The target is a chromo shadow domain-containing protein from the potato aphid, Macrosiphum euphorbiae, and the sequence shown may be just one domain of it. The site is a patch of strands and adjoining loops, approached here by a 120-residue nanobody.

Target sequence: MANIATPTTKSFYVFNGFEAGLKPRDIINLKNYNGQNYFLIKWWKTEDPTFVKTEVANARCPLLVCEFYQKHTVFKGATILSKGKRNLT

Starting nanobody: QVQLQESGGGLVQAGGSLRLSCAASGSISSFISMDWDRQAPGKQRELVATIFSNGNTLYADSVKGRFTISRDNAKNTVYLQMNSLKPEDTAVYYCNAIERVRGGEVDPYWGQGTQVTVSS

Co-folded model of the target and the binder:
Amino acid sequence: MANIATPTTKSFYVFNGFEAGLKPRDIINLKNYNGQNYFLIKWWKTEDPTFVKTEVANARCPLLVCEFYQKHTVFKGATILSKGKRNLT
Amino acid sequence: QVQLQESGGGLVQAGGSLRLSCAASGSISSFISMDWDRQAPGKQRELVATIFSNGNTLYADSVKGRFTISRDNAKNTVYLQMNSLKPEDTAVYYCNAIERVRGGEVDPYWGQGTQVTVSS
């Protein structure tokens, strides 16, 4: 299949590992790259993570996407800003 | 806890050069990646450059060929060499890093930003 994008434009690091049959291990970053949002995904059986469009990751590994957002949610300035503590007991 | 501190920003004429530094308060040899982002007024924050632990790099198309990211593990510092600067490069530049700690968690670190202003 011919691809107009050249290999020297960093296709190695902007690469949809799902299309190559790779299994996602972790989502370790989120960046806006060239106007689009990408997750940085670490794959099993590889050393190098790759950037994957967020829409692809949302569809293909939603649990890892949820875990990423949970780990990176920050409550700054929220000195008891929830009205009373969230008490589930 | 690692802290990141950016420096090297300033005012420069178009066509000029600047070198930004991002000094870490601890070792950077275990970082998965270190990045430079930028944000201009009224625009989304965007990735400018990334350097991975194996030394490989990635650049935004708008800076490719003009900017170079590098690191010096002995100094715990990441650099952004910015050449052939354009007014469009005017922004606050942020350093960001991701370290994997034991237990599989990631630990993000952010700098406060340094202003780069490119005059015509």
């Amino acid at each position: 299949m011919a691809n107009i994008a050249t290999p020297t434009t960093k296709s190695f690091y902007v690469f949809n590992g799902f299309e190559a049959g790779l299994k996602p291990r972790d989502i370790i970053n989120l960046k806006n790259y060239n106007g689009q949002n990408y997750f940085l995904i670490k794959w099993w059986k590889t050393e190098d993570p790759t950037f994957v469009k967020t829409e692809v990751a949302n569809a293909r590994c939603p649990l890892l996407v949820c875990e990423f957002y949970q780990k990176h949610t920050v409550f700054k300035g929220a000195t008891i800003l929830s009205k009373g503590k969230r008490n589930l007991t | 806890q690692v802290q990141l501190q950016e420096s090297g920003g300033g005012l420069v004429q178009a066509g000029g050069s600047l070198r930004l530094s991002c000094a870490a308060s601890g070792s950077i040899s275990s970082f998965i990646s270190m990045d430079w982002d930028r944000q201009a007024p009224g625009k989304q924050r965007e990735l400018v450059a990334t350097i991975f632990s194996n030394g490989n790099t990635l650049y935004a198309d708008s800076v490719k060929g003009r900017f170079t990211i590098s690191r010096d593990n002995a100094k715990n510092t990441v650099y952004l060499q910015m050449n052939s600067l354009k007014p469009e490069d005017t922004a606050v530049y942020y350093c960001n890093a991701i370290e994997r700690v034991r237990g599989g968690e990631v630990d993000p670190y952010w700098g406060q930003g340094t202003q780069v202003t490119v005059s015509s």

Numbering is sequential along each chain and follows no antibody scheme. All structures and binding effects described here are computed predictions, not measurements.

At the start, the nanobody's CDR1 and framework meet target Lys31 and its neighbors, CDR2 lies against target Tyr13, Tyr33 and Phe51, and CDR3 touches target Asn29. Each variant mutates the incumbent, the best nanobody so far, and is compared with it.

## Variant 1: positions 102 and 106

With p.Arg102Ser + p.Val106Tyr, both in CDR3, predicted affinity is much higher than that of the starting design. Position 102 makes no steady contact before or after. Val106 has none either, but Tyr106 packs on target Ile28 and hydrogen-bonds to the backbone of target Ile27. The pose shifts, bringing binder Arg100 near the like charge of target Arg25. Tyrosine's reach plausibly explains the gain, although neither mutation is tested alone. Both are carried forward.

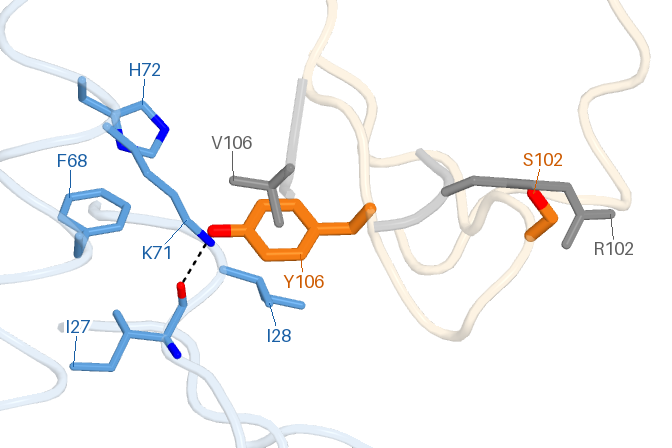
Close-up of p.Arg102Ser + p.Val106Tyr, with old side chains gray, new ones orange, and target Ile27, Ile28, Phe68, Lys71 and His72 blue. In every panel, a dashed line is a polar contact in that particular model; the text follows the consensus of the predictions, so the two can differ.

## Variant 2: position 98

After p.Ile98Leu, the binder is predicted to hold the target more loosely than the incumbent does. In CDR3, Ile98 packs on target Asn29, whereas Leu98 packs on target Ile28. The pose moves, and binder Asn96 loses its hydrogen bond to target Asn29. The two side chains are isomers, so the position of the branch probably matters. Ile98 stays.

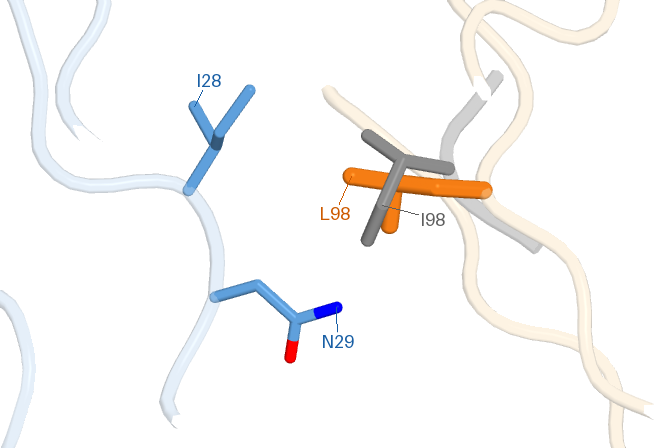
The p.Ile98Leu mutation beside target Ile28 and Asn29.

## Variant 3: position 35

For p.Asp35Gln, the predicted outcome is a large loss of affinity. Asp35, in CDR1, packs on target Lys31 and forms a salt bridge with it. Glutamine is polar but longer and uncharged, and the variant yields no reliable model of the complex. The missing charge is a likely cause, and the mutation is dropped.

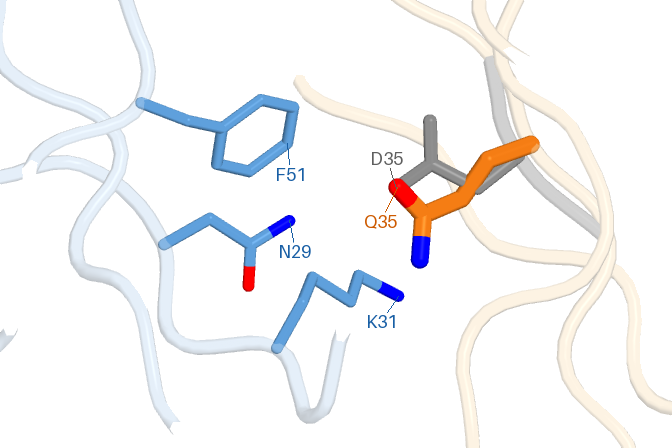
The p.Asp35Gln variant laid onto the earlier design's pose, with target Asn29, Lys31 and Phe51.

## Variant 4: position 35

The affinity of p.Asp35Gly is modelled as far below the incumbent's. Glycine offers target Lys31 neither charge nor side-chain packing, and again no placement can be trusted. A longer and a smaller neutral residue fare alike, which suggests that the carboxylate anchors the complex. Asp35 is retained.

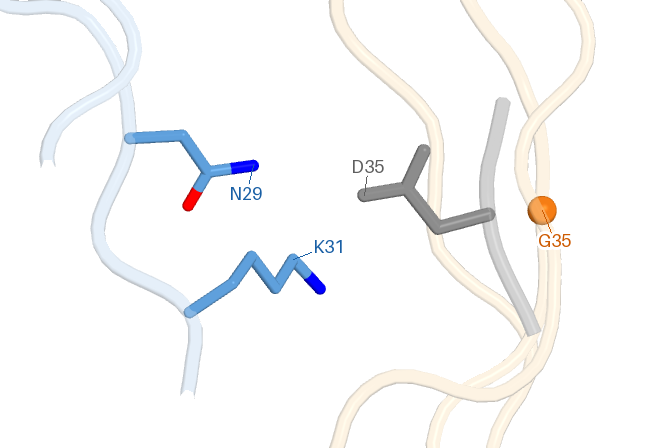
The p.Asp35Gly variant superposed on the earlier design's pose, near target Asn29 and Lys31.

## Variant 5: position 108

Once p.Pro108Asn is made, the binder is expected to grip more tightly than the incumbent. Pro108, late in CDR3, only grazes target His72. In a shifted pose, Asn108 hydrogen-bonds to target Asn29. An amide can both donate and accept hydrogen bonds, so it probably suits this polar partner better than proline does. This variant becomes the incumbent.

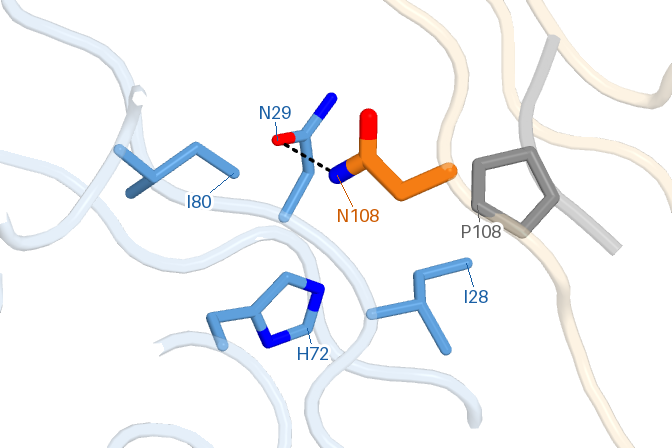
The p.Pro108Asn mutation among target Ile28, Asn29, His72 and Ile80.

## Variant 6: position 33

For p.Ser33Lys, the prediction is a loss of affinity. Ser33, in CDR1, brushes target Leu40, while Lys33 packs on target Phe51 and sits near the positive charge of target Lys31. As the pose changes, binder Asp35 and Leu47 stop packing on that lysine, and binder Ile32 trades target Ile28 for Pro49. Salt bridges form from binder Arg100 and Glu105 to target Asp48 and Arg25, respectively, but apparently cannot offset the repulsion and lost packing. The lysine is not kept.

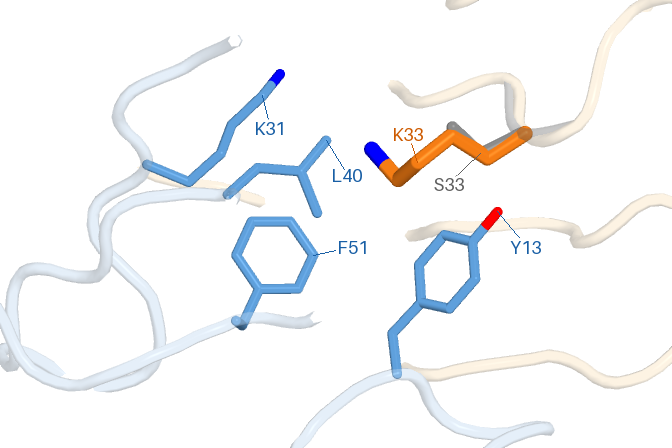
The p.Ser33Lys mutation with target Tyr13, Lys31, Leu40 and Phe51, the old binder laid onto the new pose.

## Variant 7: position 104

The p.Gly104Phe variant has lower computed affinity than the incumbent. Gly104, in CDR3, makes a backbone hydrogen bond to target Arg25. Phe104 instead packs on target Arg25 and Trp44, and the pose shifts. The rigid ring may be awkward to accommodate, though the contacts alone do not settle this. Glycine remains.

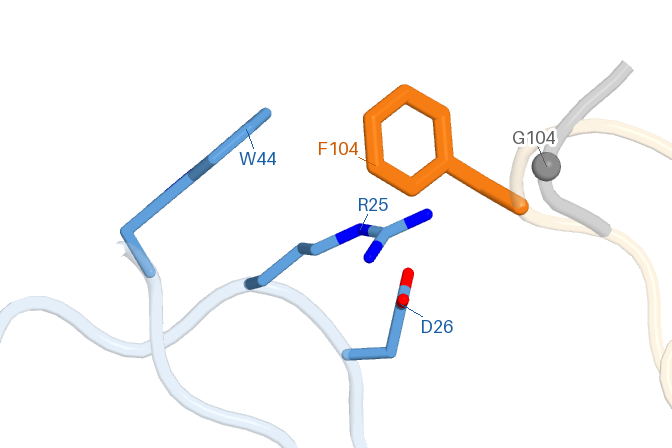
The p.Gly104Phe mutation next to target Arg25, Asp26 and Trp44.

## Variant 8: position 33

After p.Ser33Thr, the modelled hold on the target is tighter than the incumbent's. Like serine, threonine scarcely touches target Leu40. The pose adjusts so that binder Ile32 packs on target Pro49, while binder Glu105 loses a salt bridge to target Lys71. The same Ile32 contact appears with Lys33, so it cannot be the whole explanation. Perhaps threonine's methyl group settles CDR1 without adding a charge near target Lys31. Thr33 joins the incumbent.

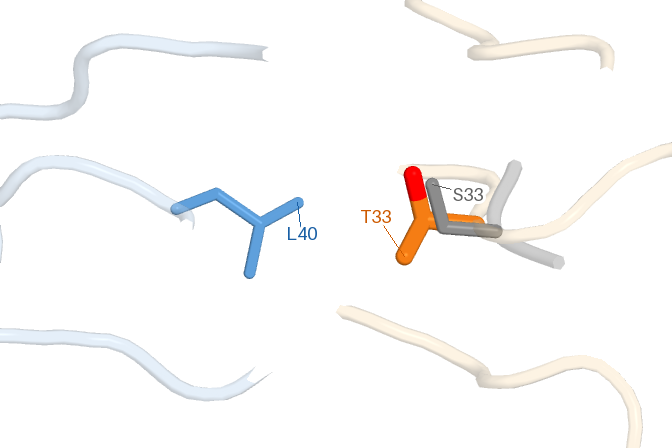
The p.Ser33Thr mutation alongside target Leu40.

## Variant 9: positions 58 and 98

For p.Leu58Phe + p.Ile98Pro, the computed result is reduced affinity. In CDR2, Phe58 keeps leucine's packing on target Val14, Tyr33 and Phe51 and adds target Ser11. Pro98 only skims target Ile28 and Asn29, where isoleucine packs. In the altered pose, binder Leu47 and Tyr59 lose their contacts with target Tyr33, and binder Tyr106 loses the hydrogen bond it now makes to target Arg25. Either a crowding ring or poorer packing at 98 could be responsible. Neither mutation is kept.

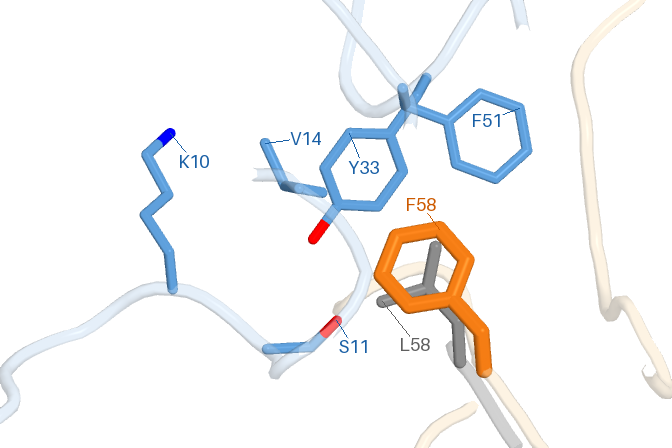
The p.Leu58Phe mutation with target Lys10, Ser11, Val14, Tyr33 and Phe51.

## Variant 10: positions 59 and 107

Predicted affinity for p.Tyr59Met + p.Asp107Glu is about the same as the incumbent's. Despite a shift in pose, Met59 in CDR2 preserves tyrosine's backbone hydrogen bond to target Tyr33, a bond that needs no particular side chain. Neither acid at CDR3 position 107 makes steady contact. The incumbent stands.

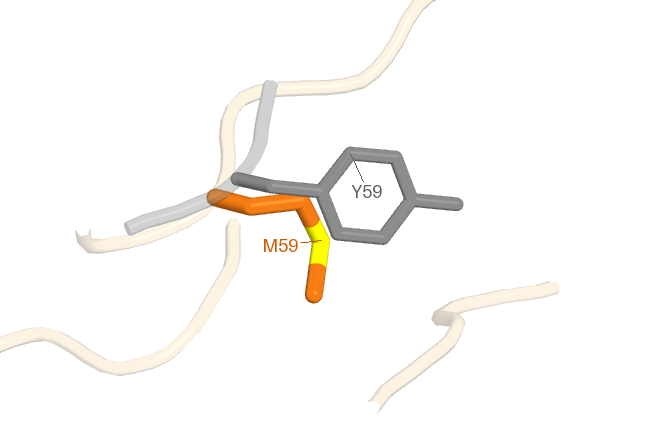
The p.Tyr59Met mutation, with no target residue close enough to be drawn.

## Variant 11: positions 106 and 109

With p.Tyr106Phe + p.Tyr109Glu, the binder is expected to hold on about as tightly as the incumbent. Phe106 lacks tyrosine's hydrogen bond to target Arg25, but packs on that residue and still on target Asp26 and Ile28. CDR3 position 109 has no lasting contact in either form. The ring at 106 therefore seems more important than its hydroxyl. Both tyrosines stay.

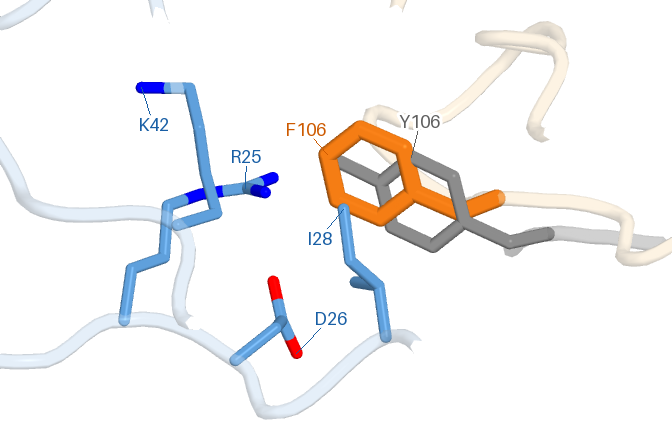
The p.Tyr106Phe mutation against target Arg25, Asp26, Ile28 and Lys42.

## Variant 12: position 107

For p.Asp107Arg, the prediction is essentially no change in affinity. The pose moves, but neither aspartate nor arginine steadily engages the target, which probably explains why reversing the charge matters so little. The mutation is not adopted.

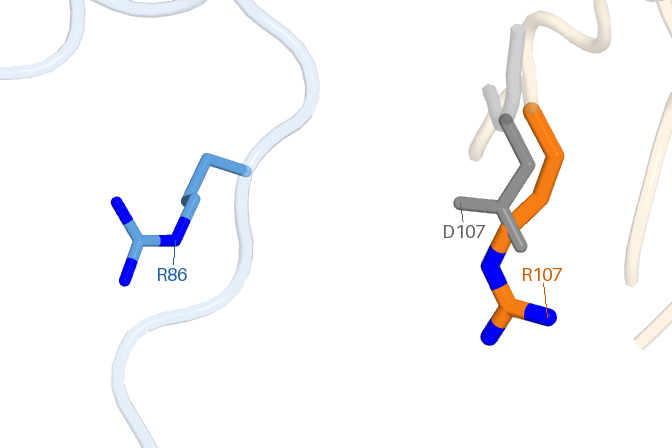
The p.Asp107Arg mutation shown with target Arg86.

## Variant 13: positions 105 and 107

The modelled affinity of p.Glu105Lys + p.Asp107Leu roughly matches the incumbent's. These CDR3 positions have no stable target contact before or after, so their acidic groups appear dispensable in this pose. The incumbent is unchanged.

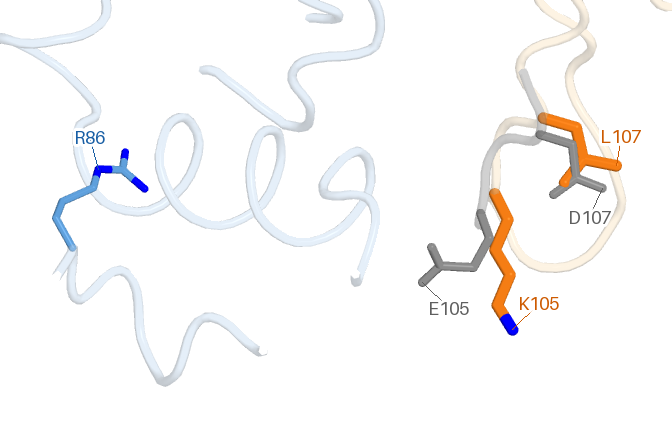
The p.Glu105Lys + p.Asp107Leu mutations shown with target Arg86.

## Variant 14: positions 56 and 100

After p.Asn56Thr + p.Arg100Ala, the predicted grip is about as tight as the incumbent's. In CDR2, Thr56 keeps asparagine's packing on target Tyr13 but loses its hydrogen bond. In CDR3, alanine removes Arg100's faint contact with target Lys42, and elsewhere binder Phe52 gains packing on target Phe51. These changes may be minor, or they may cancel. Neither mutation goes forward.

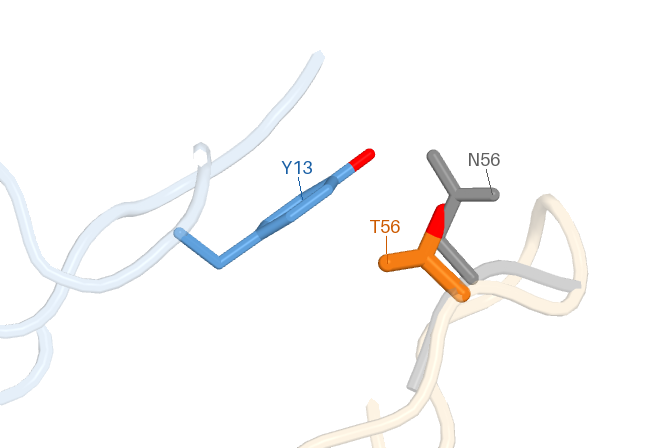
The p.Asn56Thr mutation beside target Tyr13.

## Variant 15: position 104

For p.Gly104Met, the computed outcome is little or no change in affinity. Like phenylalanine earlier, methionine exchanges the backbone hydrogen bond to target Arg25 for packing on target Arg25 and Trp44. Its flexible chain may fit more easily than a ring, although the incumbent has since gained Thr33, which limits the comparison. Gly104 stays.

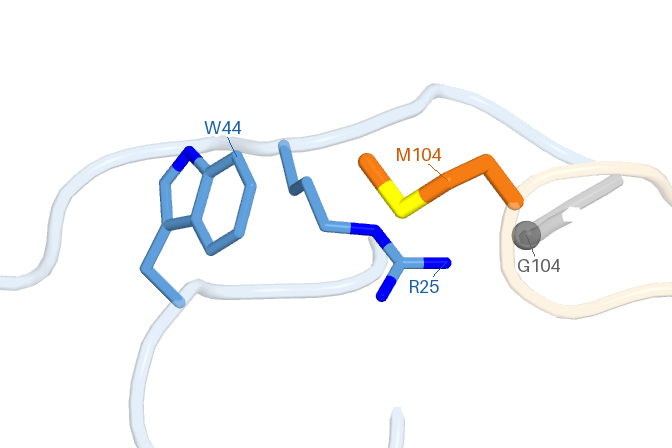
The p.Gly104Met mutation near target Arg25 and Trp44.

## Variant 16: positions 106 and 107

Predicted affinity for p.Tyr106Leu + p.Asp107Thr is far lower than the incumbent's. In a shifted pose, Leu106 still packs on target Ile28 but loses tyrosine's contacts with target Arg25 and Asp26. Thr107, like aspartate, has no steady partner. Because position 107 tolerates other replacements, losing the broad aromatic face is the likelier cause, though the pair is not separated. Both mutations are discarded.

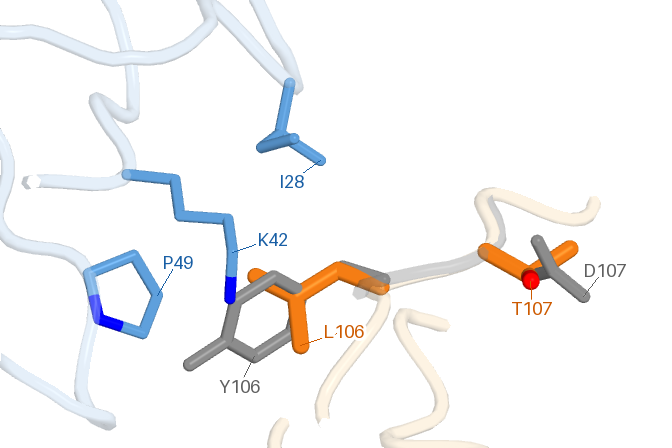
The p.Tyr106Leu + p.Asp107Thr mutations with target Ile28, Lys42 and Pro49, the old binder laid onto the new pose.

## What the predictions favor

The best design overall is variant 8, carrying p.Ser33Thr + p.Arg102Ser + p.Val106Tyr + p.Pro108Asn. Its interface is modelled with confidence, and its predicted affinity is far above the starting design's.

Final nanobody: QVQLQESGGGLVQAGGSLRLSCAASGSISSFITMDWDRQAPGKQRELVATIFSNGNTLYADSVKGRFTISRDNAKNTVYLQMNSLKPEDTAVYYCNAIERVSGGEYDNYWGQGTQVTVSS

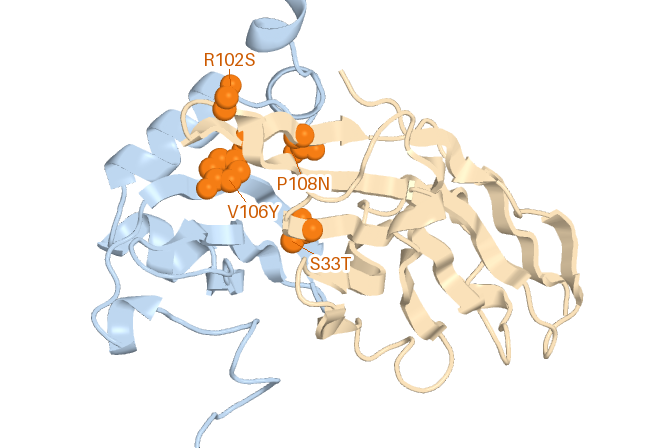
The whole final complex, with the target pale blue, the binder pale orange, and side chains that differ from the start as orange spheres.

The predictions favor a binder that meets target Lys31 with acidic side chains. Binder Asp35 appears crucial, and framework Asp37, never mutated, also forms a salt bridge there. In CDR3, they favor an aromatic ring at 106 over target Arg25, Asp26 and Ile28, isoleucine at 98 against target Ile28 and Asn29, and asparagine at 108 bonding to target Asn29 alongside binder Asn96. Small, neutral threonine suits binder position 33.

The modelled interface also rests on binder Leu47 and Leu58 covering target Tyr33 and Phe51, binder Phe52, Asn54 and Asn56 surrounding target Tyr13, and framework Gln44 and Asp61 bonding to target Asn32 and Asn34. Most of these are untested. Binder positions 105, 107 and 109, and the side chain at 59, look permissive.

The changes to avoid, by these predictions, are neutralizing Asp35, placing a positive charge at 33 beside target Lys31, replacing Ile98 with leucine, putting phenylalanine at 104 and, probably, giving up the ring at 106.